The target was a bacteriocin immunity protein from Lactiplantibacillus.

Target sequence: MTDNEETTLKATLMQQMSAAYDDPKVMADPELKAILVTAATGLNSDDQTYTAVVSELSHSISEYYVGHGHHKVPESFSAIYHQIQADVEAGKLDDSVLRQQEWSGLMFGPIMF

Starting binder sequence: MSFLFSGLSAKELLKRLKKLAKEFEKFVEKNPKGDKKAAKKAEIMYKEFKILSRALKASGQKAVPEEYLNRFEHMYFRFLMKPQKKRQ

Here is the predicted structure of the unmutated complex.
């Protein structure tokens, strides 16, 4: 991933995160808001790479899906996850961002919304 | 972290939380474009806010207004997500 590609990916992600934060379903759910706040913190931190932030974000969305079912995942969050999938499929992100990082981390592939 | 505020009244915790929220508003006004140093300071203030919020919930305060929690979180998120210059 080039620096110019990362800048473009980040801009798209930040736009989608801002839209998600305005989603009434997200505003009503402290867990979903916390996911966005954590990602925003990471995007502005010296301590995390873009890939690490996106990996944690995709993992958090997957955990929400597993814990609540796909019909509870707001479309704004599904859009974020689908964009990450598209970026991986386009070769712009390493496919490890879609893998789980738990001890069974290779037992789950990308989830489908 | 809630035990760090053991012995403080809910009124005292709420007073500290309101003070921190006002300080954060001033911080955001003085830092209209976040750089990395400003973002780190904002994160520290937000972490302190979360600690106070948790202590208030543990104290059984029903009047911990979601208004204060949501407002601070909103300011923090928007501070971090400020629009970047668009390229043509």
């Amino acid at each position: 991933m080039t620096d110019n590609e990362e800048t473009t990916l980040k801009a798209t992600l930040m736009q989608q995160m801002s839209a998600a934060y305005d989603d009434p379903k997200v505003m009503a759910d402290p867990e979903l808001k916390a996911i966005l706040v954590t990602a925003a913190t990471g995007l502005n931190s010296d301590d995390q790479t873009y890939t690490a932030v996106v990996s944690e974000l995709s993992h958090s969305i997957s955990e929400y899906y597993v814990g609540h079912g796909h019909h509870k995942v707001p479309e704004s969050f599904s859009a974020i996850y689908h964009q990450i999938q598209a970026d991986v499929e386009a070769g712009k992100l390493d496919d490890s961002v879609l893998r789980q990082q738990e001890w069974s981390g290779l037992m789950f592939g990308p989830i489908m919304f | 972290m809630s035990f760090l505020f053991s012995g403080l009244s809910a009124k005292e915790l709420l007073k500290r939380l309101k003070k921190l929220a006002k300080e954060f508003e001033k911080f955001v006004e003085k830092n209209p474009k976040g750089d990395k140093k400003a973002a780190k300071k904002a994160e520290i203030m937000y972490k302190e806010f979360k600690i106070l919020s948790r202590a208030l919930k543990a104290s059984g305060q029903k009047a911990v207004p979601e208004e204060y929690l949501n407002r601070f979180e909103h300011m923090y998120f928007r501070f971090l997500m400020k629009p970047q210059k668009k390229r043509q």

All structures and binding effects here were computed, not measured.

## Y76E

Swapping in Y76E left the binder with far weaker predicted binding than the parent, our best design so far. Y76, on the binder's third helix, had rested against target V37 and hydrogen-bonded to T41. The variant gave no reliable pose, but glutamate presumably made a poor substitute for a ring covering a nonpolar surface. We kept tyrosine.

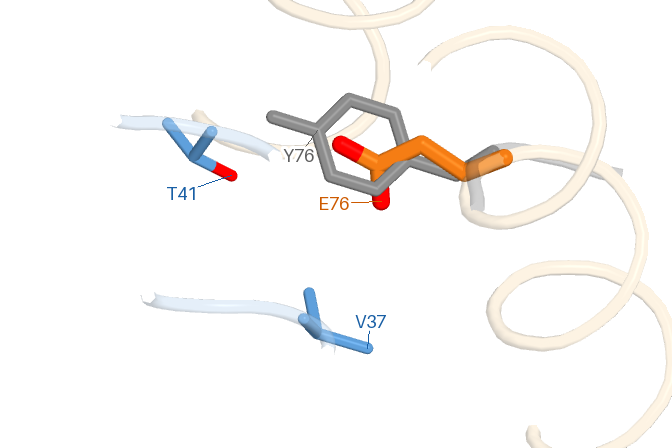
Y76E beside target V37 and T41, with the old side chain gray, the new one orange and target residues blue. In every panel, a dashed line is a polar contact in that particular model; the text follows the consensus of the predictions, so the two can differ.

## L80V

In the modelled complex, L80V bound much less favorably than the parent. One turn further along the helix, L80 had touched target A40, T41 and N44. Valine kept A40 and a backbone hydrogen bond to N44 but lost the other packing, and binder E73 stopped packing against target K33. The shorter side chain probably lacked the reach, so leucine stayed.

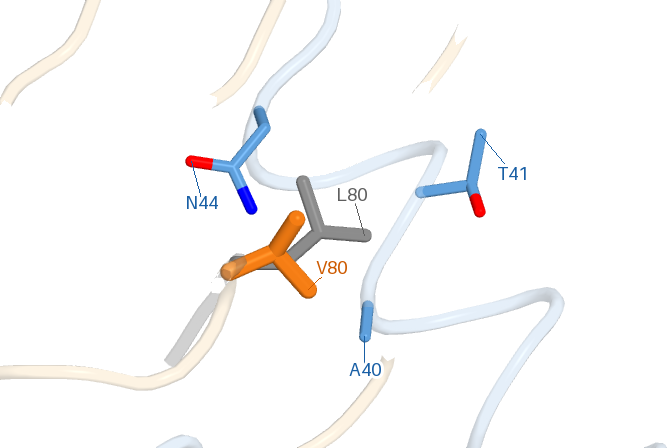
L80V with target A40, T41 and N44.

## F77L/R78K/K82R

By prediction, F77L/R78K/K82R compromised binding severely, and we dropped it. All three sites were on helix 3. F77 had nestled among target M17, S18, Y21, L36, V37 and A40, R78 had formed a salt bridge with D22, and K82 had grazed M14. Losing the ring was the natural suspect, but with simultaneous changes and no dependable pose, we could not assign blame.

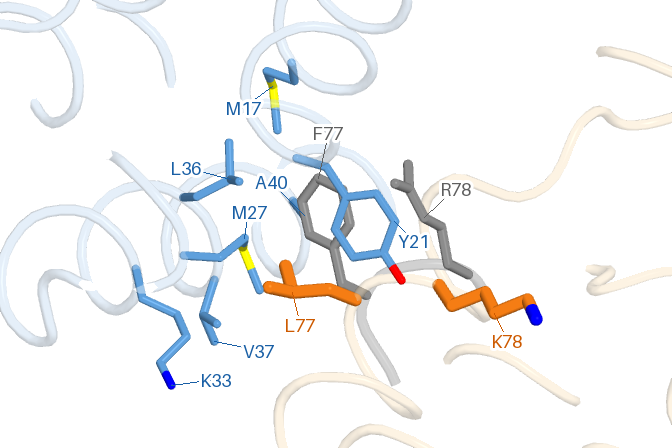
F77L and R78K, with target residues including M17, Y21, L36, V37 and A40.

## Q61K

The Q61K variant brought no predicted gain or loss. Neither glutamine nor lysine at this binder loop position made steady contact with the target, so the added charge apparently had nothing to act on. The parent stood.

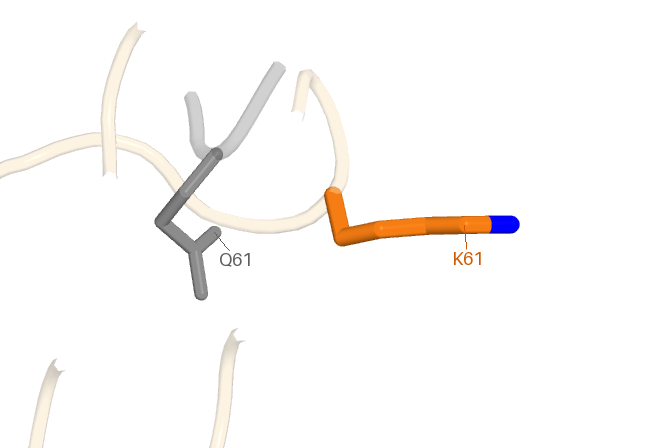
Q61K, with the old binder laid onto the new pose and no target residue close enough to draw.

## F27L/R78D/K86N

With F27L/R78D/K86N swapped in, the binder was predicted to bind much like the parent, which we retained. Positions 27, on helix 1, and 86, on helix 3, had no lasting target contact before or after. R78D removed the salt bridge to target D22.

Elsewhere, binder A39 met target N44 and binder Q84 met M14, while binder E73 and M81 lost packing on K33 and A40, respectively. The salt bridge seemed dispensable, though the gains may have masked a cost.

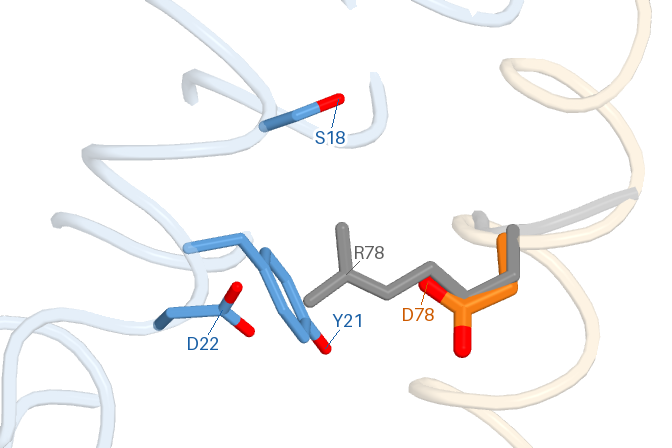
R78D near target S18, Y21 and D22.

## R78Y

In the computed complex, R78Y bound less favorably than the parent and was set aside. Tyrosine traded the salt bridge for a hydrogen bond to target D22 and packing on Y21, while binder K82 reached S18 and D22. But binder E73, H74 and L80 lost packing on target K33, Y21 and T41, respectively.

Since the previous variant had tolerated losing the bridge, the likelier problem was a bulky ring unsettling its neighbors.

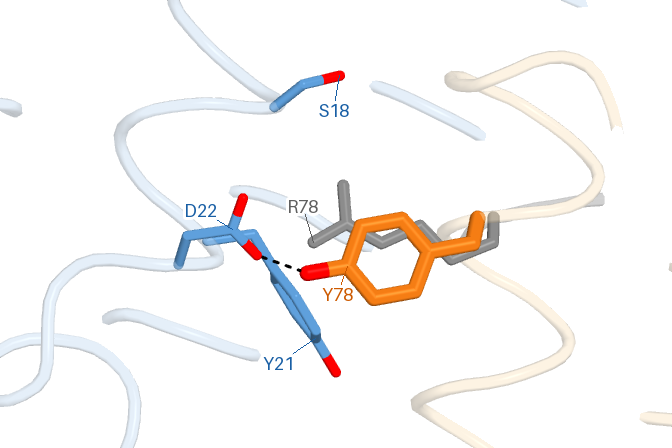
R78Y near target S18, Y21 and D22.

## E43I/E73F/K82G

Computationally, E43I/E73F/K82G appeared neutral, so the parent stayed. On helix 2, isoleucine extended position 43's contact from target T41 to N44 and S45. On helix 3, phenylalanine only brushed Y21 and V37, giving up E73's hydrogen bond to Y21 and salt bridge with K33. Glycine removed K82's faint touch on M14.

Binder K40 also gained a salt bridge with target D46, while binder L80 lost T41 and its backbone bond to N44. Gains and losses may have cancelled.

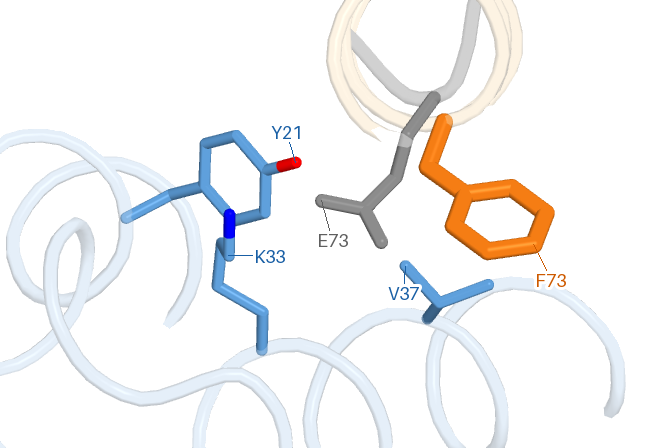
E73F with target Y21, K33 and V37.

## M1S/H74R/P83G

The M1S/H74R/P83G variant was a keeper, predicted to bind better, and became the parent. Arginine at 74 leaned on target Y21 as histidine had, and positions 1 and 83 had no steady target contact either way. The gains came near the end of helix 3, where binder Q84 met target M14 and binder R87 hydrogen-bonded to N44, although L80 lost its backbone bond to N44.

Proline disrupts helical hydrogen bonding, so removing it may have let this end settle against the target. No variant isolated that effect.

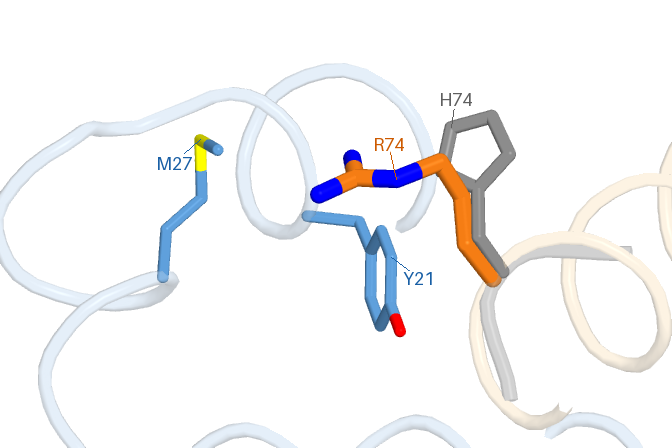
H74R with target Y21 and M27.

## Q84L

Swapping in Q84L made the binder stronger in the predictions, and we carried it forward. Glutamine, late in helix 3, had packed only against target M14. Leucine kept that contact and added L43 and N44. Here we could credit a single mutation: a nonpolar side chain probably suited the methionine and leucine better than a polar amide did.

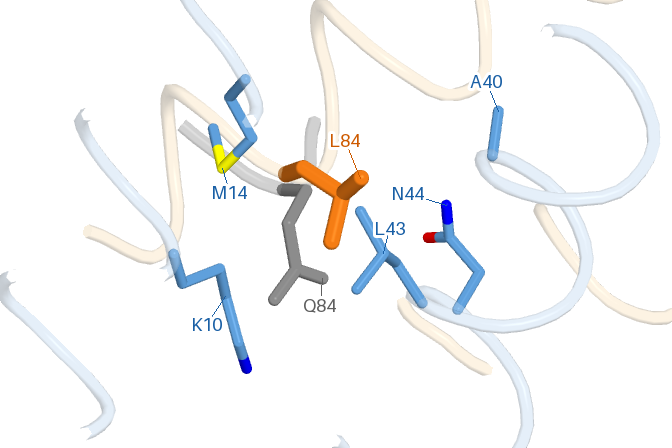
Q84L among target K10, M14, A40, L43 and N44.

## F77M

In the modelled complex, F77M bound less favorably than the new parent. Methionine still touched target Y21, L36, V37 and A40 but no longer reached M17 or S18. Being hydrophobic was apparently not enough, as the slim, flexible chain covered less of the site than the broad ring. We kept phenylalanine.

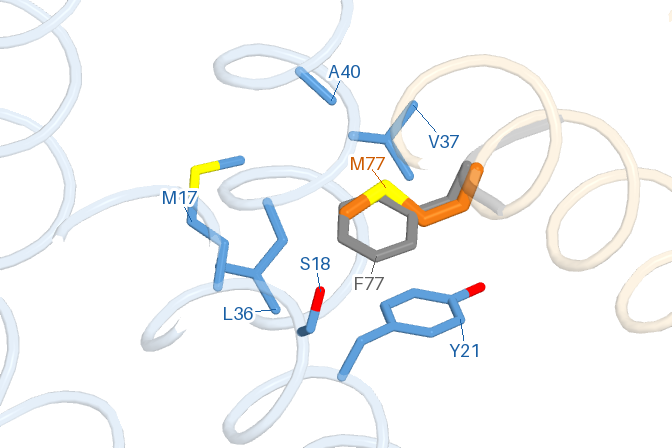
F77M among target M17, S18, Y21, L36, V37 and A40.

## K36D/E73Q/L80Q

By prediction, K36D/E73Q/L80Q weakened binding, and it was dropped. On helix 2, K36D replaced a salt bridge to target D46 with a nearby like charge. E73Q kept Y21 and V37 but lost K33. L80Q hydrogen-bonded to N44 at the expense of packing on A40 and T41.

Binder K40 picked up D46 and binder M81 gained A40, evidently without making up the difference. Repulsion and lost nonpolar packing could both have contributed.

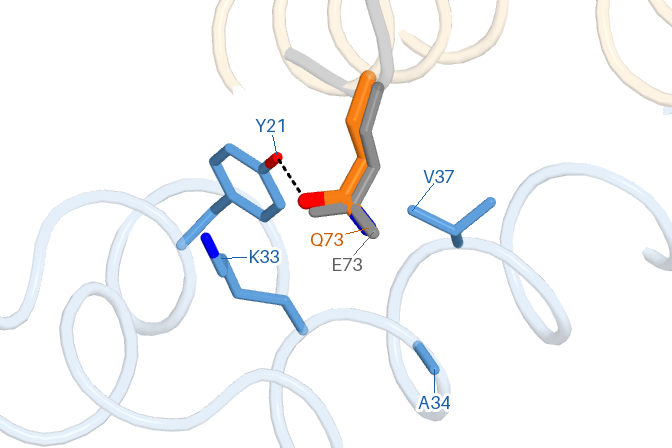
E73Q with target Y21, K33, A34 and V37.

## S59K

The S59K variant offered no gain and no loss in computed binding. Serine on binder helix 2 had made no steady target contact, and the longer, charged lysine found none either. We stayed with the parent.

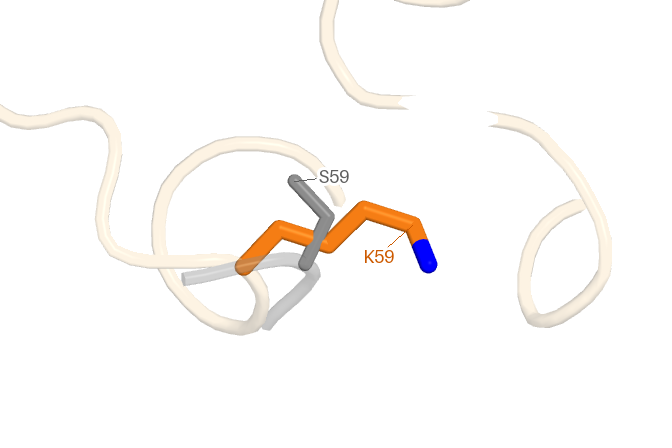
S59K, with no target residue near enough to be drawn.

## A39L/K85R/Q88N

With A39L/K85R/Q88N swapped in, the binder ended up weaker in the model, and we discarded it. Leucine at 39, on helix 2, touched target N44 just as alanine had, and arginine at 85 firmed up a marginal contact with M14. At the binder's tip, Q88 had lain against target A11 and M14, whereas the shorter asparagine only skimmed K10 and M14.

Binder K36 and L80 gained hydrogen bonds to target N44, but binder E43 lost T41, and E73 lost its Y21 bond and K33 packing. The cost may have been spread across these sites.

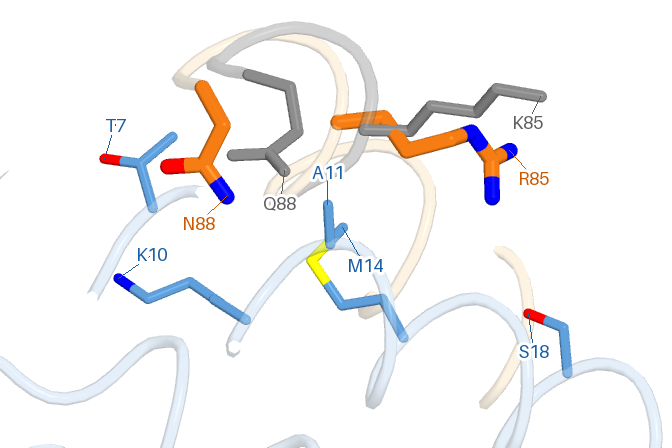
Q88N and K85R near target T7, K10, A11, M14 and S18.

## Y76I/F77Y/L84K

In the predictions, Y76I/F77Y/L84K bound far less favorably than the parent and yielded no trustworthy pose, so we dropped it. Y76I removed the ring and hydroxyl that had met target V37 and T41. F77Y added a hydroxyl at a largely nonpolar site, and L84K put a charge where leucine had met target M14 and L43. Any of these could have hurt.

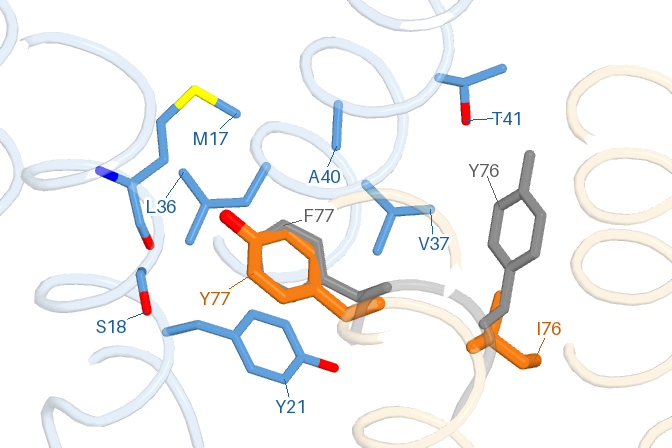
F77Y and Y76I, with target residues including M17, Y21, V37, A40 and T41.

## E23R/I44A/K82I

Computationally, E23R/I44A/K82I appeared to leave binding about the same, and the parent stood. These binder positions, on helices 1, 2 and 3 respectively, had no consistent target contact before or after. That probably explained why even a charge reversal passed unnoticed.

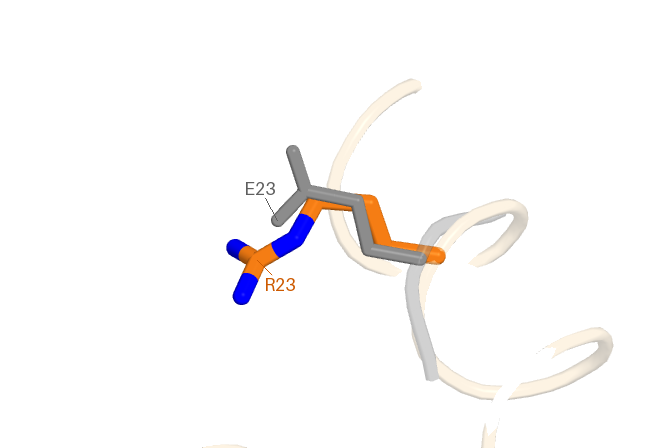
E23R, with no target residue within drawing range.

## F77E

The F77E variant was one to drop, with far worse predicted binding and no credible pose. Glutamate replaced the ring that had sat among target M17, Y21, L36 and V37. Burying a carboxylate there would mean stripping away its water with little in return, which plausibly explained why it fared worse than methionine.

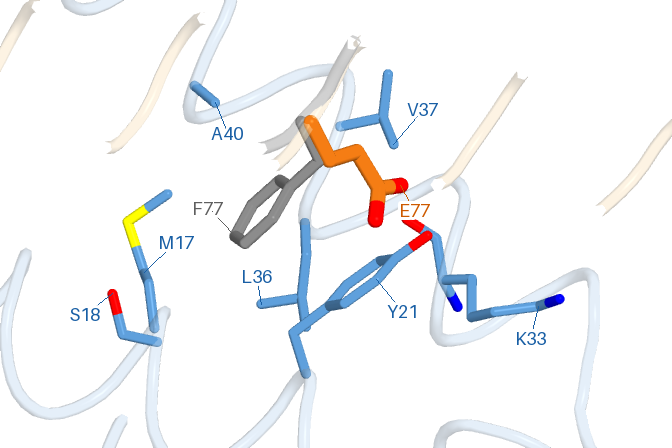
F77E laid onto the earlier design's pose, with target residues including M17, Y21, L36 and V37.

## R74N/R87K/Q88K

Swapping in R74N/R87K/Q88K gave a binder predicted to be weaker, so we kept the parent. Asparagine at 74 stayed against target Y21 and added hydrogen bonds to Y21 and K33. The lysines, however, held neither R87's hydrogen bond to target N44 nor Q88's packing on A11 and M14.

Binder K85 gained M14, but E73 lost its bond to Y21 and L80 its packing on N44. As with the variant containing Q88N, a looser C-terminal end may have contributed.

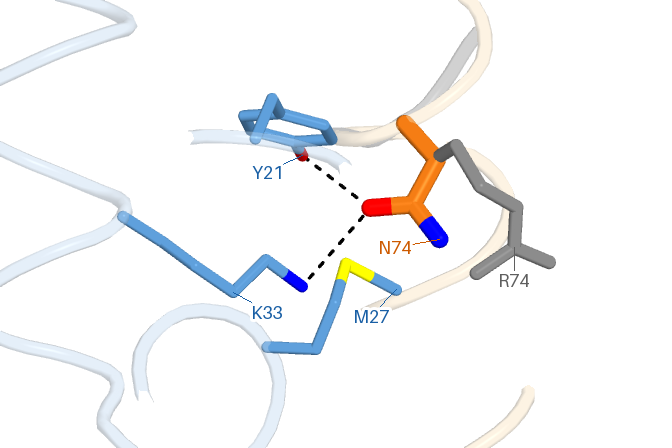
R74N with target Y21, M27 and K33.

## E43N

In the modelled complex, E43N bound about as favorably as the parent. Glutamate on helix 2 had packed against target T41, and asparagine only just reached it. That contact apparently contributed little, and we retained the parent.

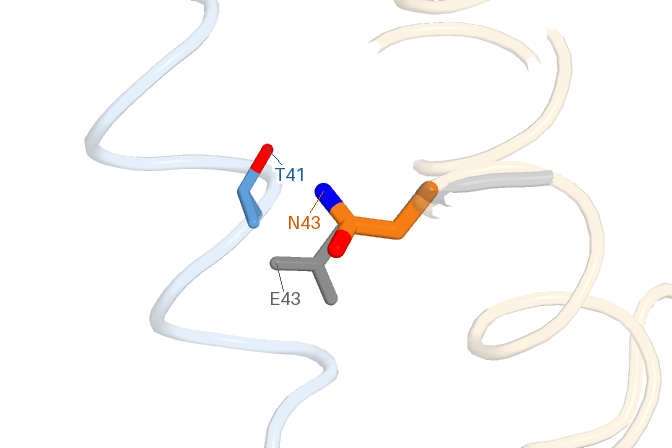
E43N beside target T41.

## The final design and what the predictions favored

The best design carried M1S/H74R/P83G/Q84L. It had better predicted binding than the start and a confidently modelled interface.

Final sequence: SSFLFSGLSAKELLKRLKKLAKEFEKFVEKNPKGDKKAAKKAEIMYKEFKILSRALKASGQKAVPEEYLNRFERMYFRFLMKGLKKRQ

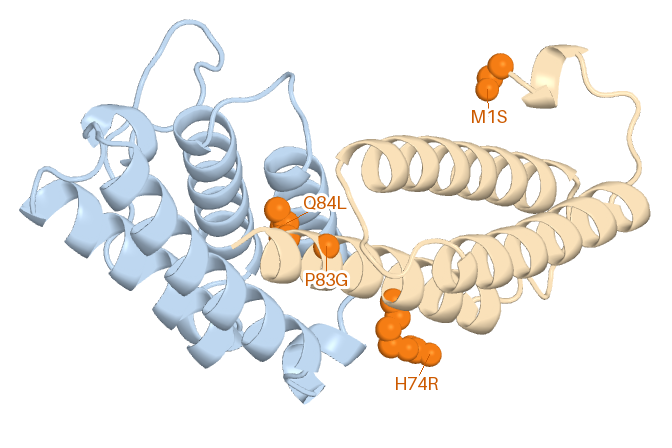
The final complex, with the target pale blue, the binder pale orange and side chains differing from the start as orange spheres.

So what did this target want? The predictions favored a helix presenting large hydrophobic side chains. Binder F77 filled the site around target M17, Y21, L36 and V37, and Y76 offered a ring to V37 and a hydrogen bond to T41. Binder L80 spanned target A40, T41 and N44, and L84 extended the nonpolar contact to M14 and L43, alongside M81 on M14 and M17.

Around that core, the favored design paired binder K36 with target D46, R87 with N44, and Q88 with A11 and M14, and had no proline at 83, though these were only tested in combinations. Binder E43, the salt bridges from E73 and R78, and positions away from the target looked more negotiable.

The predictions argued against glutamate at 76 or 77, a slimmer side chain at 77, a shorter one at 80 and tyrosine at 78. More tentatively, they disfavored an acid facing target D46 and changes that loosened the binder's C-terminal contacts.